The target is a bacterial TetR/AcrR family transcriptional regulator.

Target sequence: MEKPSELPRLHEFFLSMTRRSFAELGVGDTEVVGYVAALMTDFTRADRLYAMRQAGSATDSVVQMRLATCERPRDAGALERTRALRKYVADYALFMSGLFRTHVERRGALGYYMQEGQRSYRAVSEMDVTLYRTGFLFFQELSKNFEFYSGALDYMRKAYFAPQPVGDSPFATFLRQVEGWITDGLSDN

Starting binder: MSERERRLREIREDLEDWGAMYDQSYKVYGAMLRDPGISREEAERRFRDQADFIEEKVEEVLRRL

Modelled complex:
Amino acid sequence: MEKPSELPRLHEFFLSMTRRSFAELGVGDTEVVGYVAALMTDFTRADRLYAMRQAGSATDSVVQMRLATCERPRDAGALERTRALRKYVADYALFMSGLFRTHVERRGALGYYMQEGQRSYRAVSEMDVTLYRTGFLFFQELSKNFEFYSGALDYMRKAYFAPQPVGDSPFATFLRQVEGWITDGLSDN
Amino acid sequence: MSERERRLREIREDLEDWGAMYDQSYKVYGAMLRDPGISREEAERRFRDQADFIEEKVEEVLRRL
């Protein structure tokens, strides 16, 4: 399914964009830039978008249930699985609150994602302490400055994805037509 | 609120989510077209794959009407 020769070019694209955006904001930390570029590379893929949508749009309770399944780990294997889930939740919250900020604000969910992202990166950092990993400082930084990094993604979107691409999106016209049907209550047909 | 109104609201919300994802994909496509390191053909193929997937999911949502 994936084509390995195309992933490095996509990653280089997002790495260059992320490095430039973050430099404009005074962020030169190569570890943070690399982390965010990897998020961009992963979460712009169609199958990753679908997984994100299933995780985030089922109900707010899906996110809470995933956090609730993170019971106190009983061994290192369980700790690793819990950490992976917490990191995924935090990454999702960062991506949604940053790149999809306008959409998330319209849904009234921005504060929720800010809080959950902060909490989840803190949990990852604490688990890294338990695992004797030096990465705990990195995730502590992401937790403490979550709003800043989310804002950096929002800035990157505004700076490099706006202005709009030339021409109308073909799908936007279709969505407007469907929205009209739903507003008019056309299901009676 | 009636059951029909509730169902239509949920469908609208799902479509809005997919619309946001489509708009983001289209904006990434536009940024790729401005990058000299990515060919127009590669950018178009990546966008087409994304658009096809999202359109398929939108059709699934609409079948719930």
């Amino acid at each position: 399914m994936e084509k390995p020769s195309e992933l490095p070019r996509l990653h280089e694209f997002f790495l260059s964009m992320t490095r430039r955006s973050f430099a404009e904001l005074g962020v030169g930390d190569t570890e943070v830039v690399g982390y965010v570029a990897a998020l961009m590379t992963d979460f712009t893929r169609a199958d990753r978008l679908y997984a994100m949508r299933q995780a985030g749009s089922a109900t707010d309770s899906v996110v809470q249930m995933r956090l609730a399944t993170c019971e106190r780990p009983r061994d290192a294997g369980a700790l690793e699985r819990t950490r992976a889930l917490r990191k995924y939740v935090a990454d999702y919250a960062l991506f949604m609150s940053g790149l999809f900020r306008t959409h998330v604000e319209r849904r009234g969910a921005l504060g929720y994602y800010m809080q959950e992202g902060q909490r989840s990166y803190r949990a990852v950092s604490e688990m890294d302490v338990t695992l004797y990993r030096t990465g705990f400082l990195f995730f502590q930084e992401l937790s403490k400055n979550f709003e800043f990094y989310s804002g950096a993604l929002d800035y990157m979107r505004k700076a490099y994805f706006a202005p709009q691409p030339v021409g109308d999106s073909p799908f936007a016209t279709f969505l407007r037509q469907v929205e009209g049907w739903i507003t008019d209550g056309l299901s009676d047909n | 609120m009636s059951e029909r109104e509730r169902r239509l609201r949920e469908i609208r919300e799902d479509l809005e989510d997919w619309g946001a994802m489509y708009d983001q994909s289209y904006k990434v496509y536009g940024a790729m077209l401005r990058d000299p390191g990515i060919s127009r053909e590669e950018a178009e193929r990546r966008f087409r794959d994304q658009a096809d997937f999202i359109e398929e999911k939108v059709e699934e949502v609409l079948r719930r009407l």

Every structure and outcome here is a computed prediction rather than a measurement.

## Round 1: position 32

The edit is methionine 32 to leucine, in the binder's first helix, and the predicted verdict is destabilizing for binding. Neither the variant nor the starting design, which remains the baseline, has a dependable pose, so contacts cannot explain the difference.

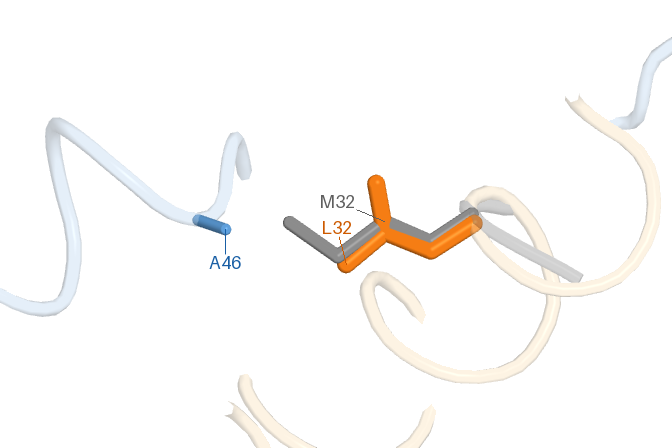
Methionine 32 to leucine near target Ala46, with the old binder overlaid on the new pose; close-ups show old side chains gray, new ones orange and target residues blue. Here and below, any dashes link polar atoms that lie close in one sampled model; the text counts only contacts that most of the models share.

## Round 2: positions 8, 26 and 34

With leucine 8 to methionine, tyrosine 26 to leucine and arginine 34 to isoleucine, predicted affinity decreases. The binder's placement stays uncertain, and none of these first-helix edits can be singled out. All are dropped.

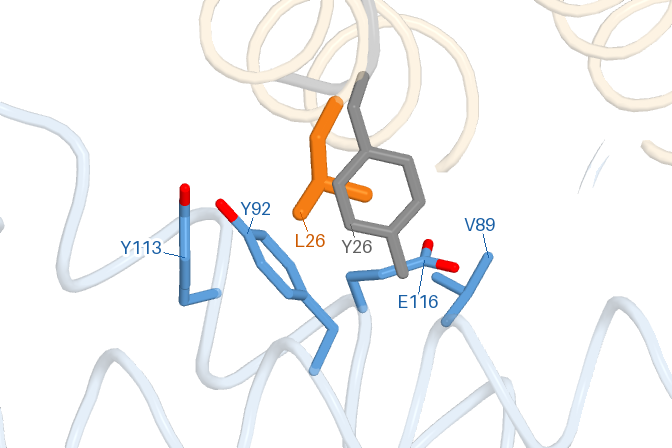
Tyrosine 26 to leucine near target Val89, Tyr92, Tyr113 and Glu116, old binder overlaid on the new pose.

## Round 3: position 15

For leucine 15 to glutamate, the computed call is worse. A greasy first-helix side chain becomes charged, but no reliable pose shows what it faces. Leucine stays.

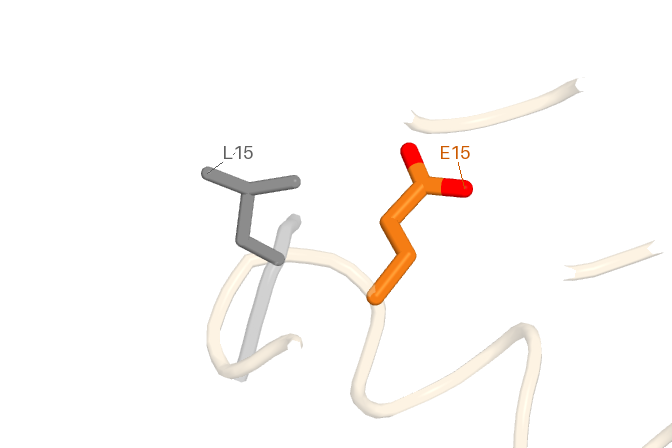
Leucine 15 to glutamate, old binder overlaid on the new pose, with no target residue close enough to draw.

## Round 4: positions 14, 24 and 26

Combining aspartate 14 to glutamate, glutamine 24 to arginine and tyrosine 26 to leucine gives a weaker predicted binder than the baseline. The first helix still has no trustworthy contacts, and the edits are discarded.

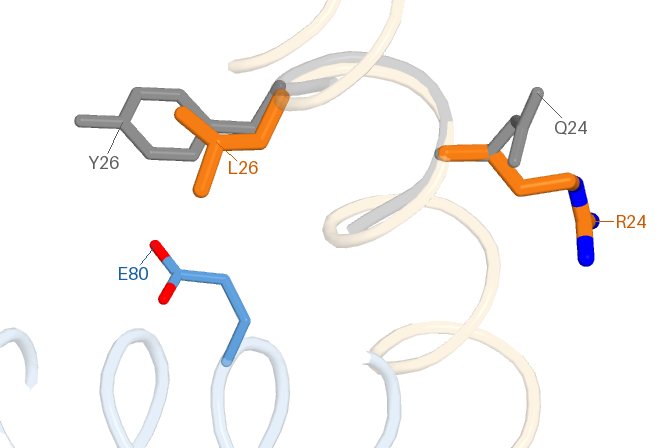
Tyrosine 26 to leucine and glutamine 24 to arginine with target Glu80, old binder overlaid on the new pose.

## Round 5: position 12

Arginine 12 to glutamate probably leaves the binder holding the target less tightly, by prediction. This first-helix charge reversal yields no settled pose to interpret and is not kept.

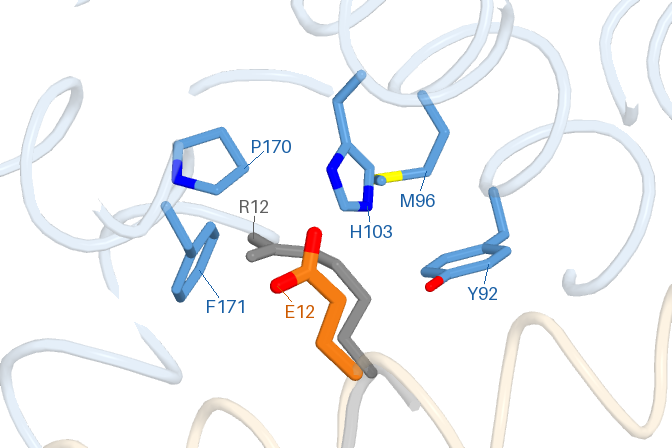
Arginine 12 to glutamate near target Tyr92, Met96, His103 and Phe171, old binder overlaid on the new pose.

## Round 6: position 31

The edit is alanine 31 to asparagine, and the modelled verdict is destabilizing. Asparagine generally suits a helix less well than alanine, but with the pose unresolved the cause is unknown. The baseline is unchanged.

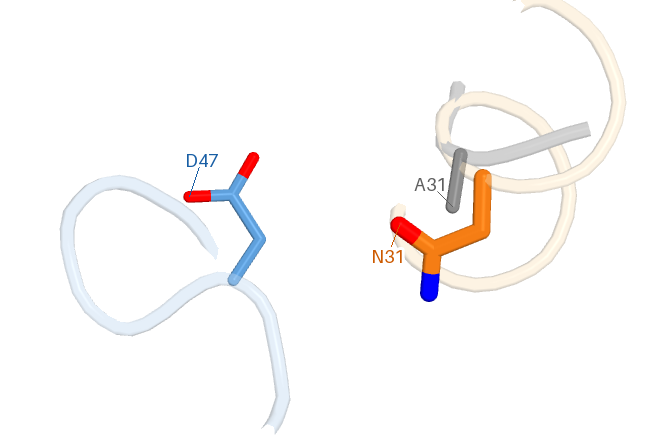
Alanine 31 to asparagine near target Asp47, old binder overlaid on the new pose.

## Round 7: position 24

As a result of glutamine 24 to phenylalanine, predicted affinity increases. A well-defined pose now appears, with the new ring on the first helix nestled among the target's Thr44, Phe95, Leu99, Phe100 and Phe161. Such a largely nonpolar pocket offers little to glutamine's amide, whereas an aromatic ring can shed water and pack against several walls. Phe24 plausibly anchors the binder, and it enters the baseline.

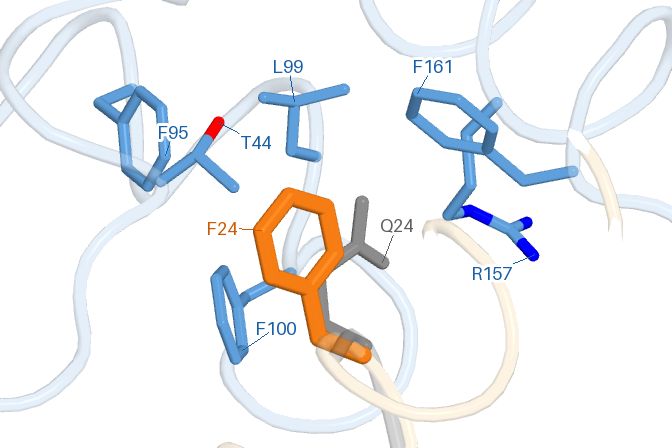
Glutamine 24 to phenylalanine among target Thr44, Phe95, Leu99, Phe100, Arg157 and Phe161.

## Round 8: position 31

For alanine 31 to tryptophan, the predicted call is far worse. The binder's Ala31 rests against the target's Phe161, and with tryptophan the defined pose is lost. The likely reason is crowding: where a methyl group already reaches the target, a double ring may have no room. Alanine stays.

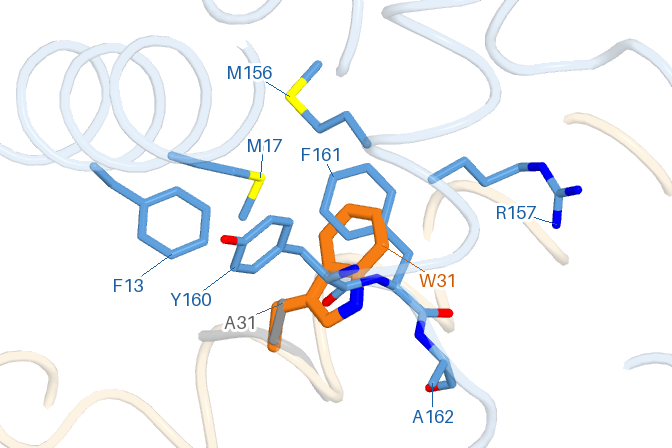
Alanine 31 to tryptophan near target Phe13, Met17, Tyr160 and Phe161, variant overlaid on the earlier pose.

## Round 9: positions 16, 53 and 62

The variant with glutamate 16 to glutamine, phenylalanine 53 to methionine and leucine 62 to methionine is a weaker predicted binder. In the baseline, Glu16 forms a salt bridge with the target's Arg107. On the binder's second helix, Phe53 lies against target Ala46, Asp47 and Tyr50, and Leu62 against target Trp181.

The variant has no dependable pose. Removing the charge or making either packing residue more flexible could be responsible, and all three edits are dropped.

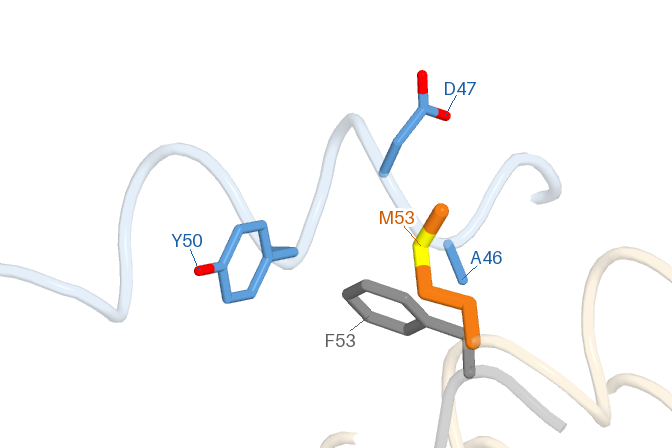
Phenylalanine 53 to methionine beside target Ala46, Asp47 and Tyr50.

## Round 10: position 13

Glutamate 13 to lysine probably tightens binding, according to the prediction. Both versions of this first-helix residue lean on the target's Arg107 and hydrogen-bond to it through the backbone. The contacts therefore do not explain the gain, and charge alone would favor glutamate beside an arginine. Lys13 is carried forward.

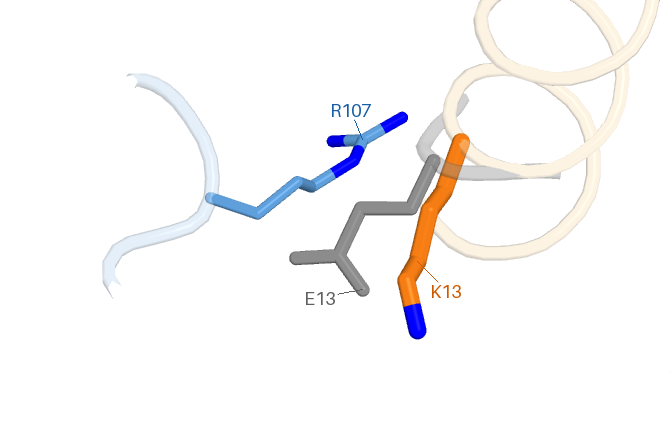
Glutamate 13 to lysine beside target Arg107.

## Round 11: position 16

The edit is glutamate 16 to lysine, and the computed verdict is destabilizing. Glu16 pairs with the target's Arg107 but sits near the like-charged target Glu179. Lysine switches partners, forming a salt bridge with Glu179. Meanwhile, binder Lys13 loses its backbone hydrogen bond to Arg107 and binder Tyr22 leaves target Ser169, although binder Ile38 gains contact with target Arg9.

The link to Arg107 seems worth more than the new pairing, which also fits round 9, where glutamine was among the edits. Glu16 stays.

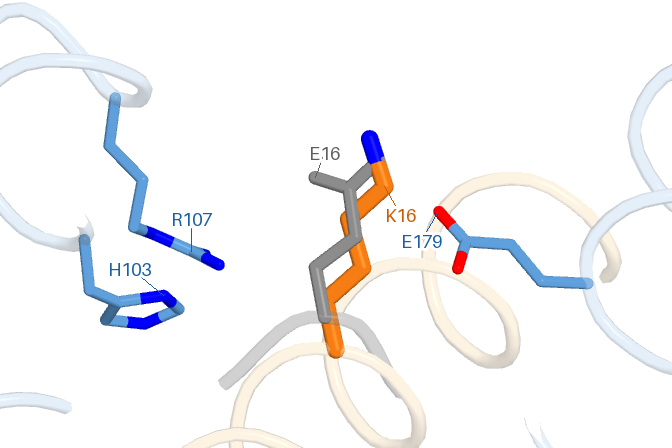
Glutamate 16 to lysine with target His103, Arg107 and Glu179.

## Round 12: position 27

With lysine 27 to glutamine, predicted affinity increases. Lysine lies against the target's Phe161 and Gln164. Glutamine keeps the Phe161 contact and adds a hydrogen bond to target Arg157, whose positive charge suits a neutral amide better than another cation.

Nearby, binder Phe24, Val28 and Ala31 gain contacts with target Arg157, Thr44 and Phe13, respectively, suggesting that this stretch of helix seats more snugly. Gln27 joins the baseline.

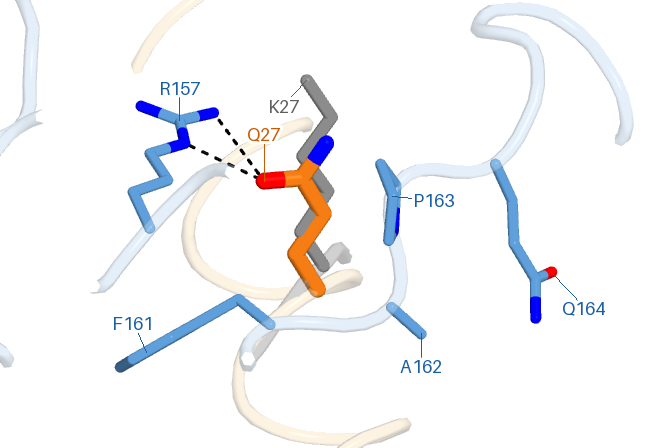
Lysine 27 to glutamine near target Arg157, Phe161 and Gln164.

## Round 13: positions 12, 14 and 18

For arginine 12 to leucine, aspartate 14 to glutamate and tryptophan 18 to leucine together, the predicted call is better. Arg12 only grazes the target's Ile182, Thr183 and Leu186, whereas leucine packs against Glu179 and Ile182. Asp14 has a salt bridge with target Arg53; the longer glutamate instead rests on that arginine and hydrogen-bonds to target Tyr50. Leu18 keeps tryptophan's contact with Tyr50.

Binder Leu15 and Met21 also gain packing on target Leu175 and Ala46, while binder Val28 leaves target Thr44 and binder Arg46 loses its bonds to target Glu6. Better nonpolar fit along the first helix may outweigh the lost salt bridges, though no edit can be credited alone. All three are kept.

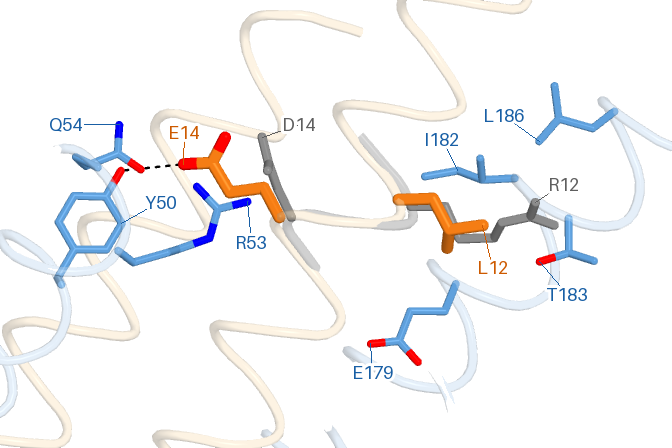
Arginine 12 to leucine and aspartate 14 to glutamate with target Tyr50, Arg53, Glu179 and Ile182.

## Round 14: position 22

Tyrosine 22 to phenylalanine gives a binder predicted to be about as effective as the baseline. Either ring packs against the target's Phe171, so the hydroxyl appears dispensable. The baseline keeps tyrosine.

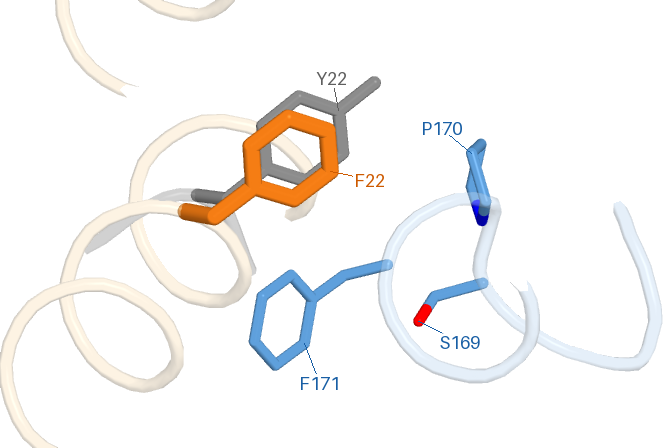
Tyrosine 22 to phenylalanine near target Ser169, Pro170 and Phe171.

## Round 15: position 19

Glycine 19 to alanine probably leaves modelled binding about as tight as before. The added methyl turns a glancing touch on the target's Leu175 into packing, and binder Arg46 regains contact with target Glu6. These additions apparently count for little, and the edit is not adopted.

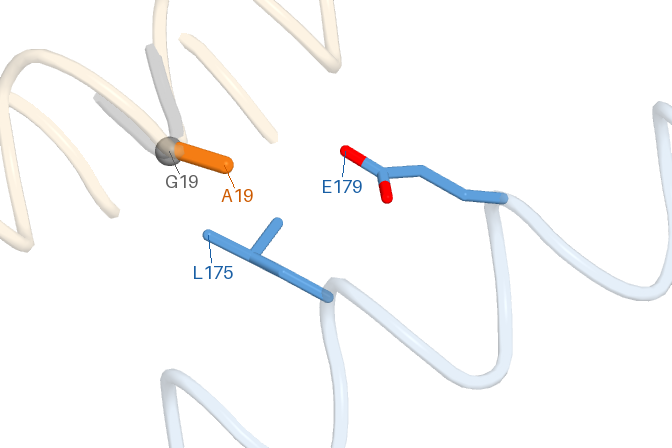
Glycine 19 to alanine near target Leu175 and Glu179.

## Round 16: positions 32, 42 and 55

The edits are methionine 32 to leucine, glutamate 42 to aspartate and glutamate 55 to arginine, and the predicted verdict is roughly neutral. Leu32 keeps methionine's contact with the target's Phe13 and adds target Leu7. On the second helix, Asp42 gives up a salt bridge with target Arg9, but escapes the like-charged target Glu6 and touches Leu7. Residue 55 rests on target Phe171 with either charge.

Gains and losses may cancel, or these sites may simply be tolerant. The baseline stands.

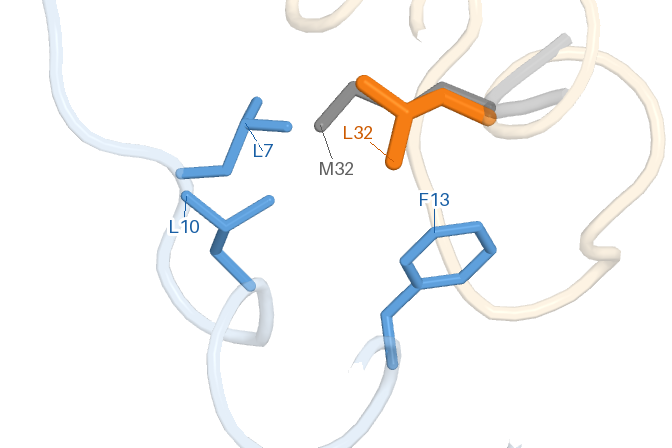
Methionine 32 to leucine with target Leu7, Leu10 and Phe13.

## Round 17: positions 15, 22 and 27

As a result of leucine 15 to tyrosine, tyrosine 22 to serine and glutamine 27 to tyrosine, predicted affinity falls sharply. The baseline's Leu15 packs on target Leu175, its Tyr22 on target Phe171, and its Gln27 hydrogen-bonds to target Arg157. The variant has no reliable pose. Added bulk at 15 or 27, or the missing ring at 22, could each contribute, and the edits are discarded.

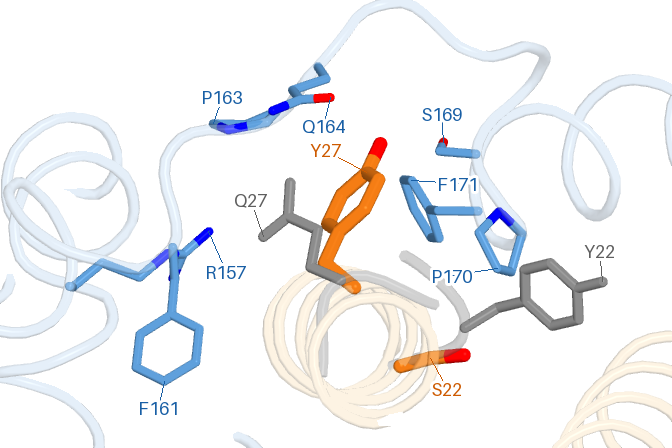
Glutamine 27 to tyrosine and tyrosine 22 to serine near target Arg157, Phe161, Ser169 and Phe171.

## What the target favors

The best design is the baseline from round 13, carrying Leu12, Lys13, Glu14, Leu18, Phe24 and Gln27. It is predicted to bind far better than the start, with a confidently modelled interface.

Final binder: MSERERRLREILKELEDLGAMYDFSYQVYGAMLRDPGISREEAERRFRDQADFIEEKVEEVLRRL

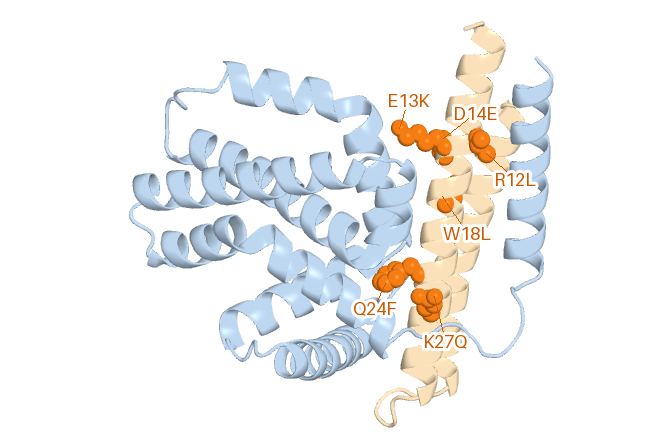
The final complex, with the target pale blue, the binder pale orange and side chains that differ from the start as orange spheres.

The predictions favor an aromatic anchor at binder position 24, in the pocket lined by target Phe95, Leu99 and Phe100, with a neutral hydrogen-bonding residue at 27 and a small one at 31. They favor acidic Glu16 facing target Arg107, and Lys13 for reasons the contacts leave open. Leu12, Glu14 and Leu18 are favored as a set. Leu15, a ring at 22, and Phe53 and Leu62 on the second helix supply further packing, though their individual worth is untested in this pose.

The predictions argue against bulk at 31, a positive charge at 16 or 27, and the combined replacements tried at 16, 53 and 62 or at 15, 22 and 27. An extra contact or a new salt bridge does not by itself make a better predicted binder.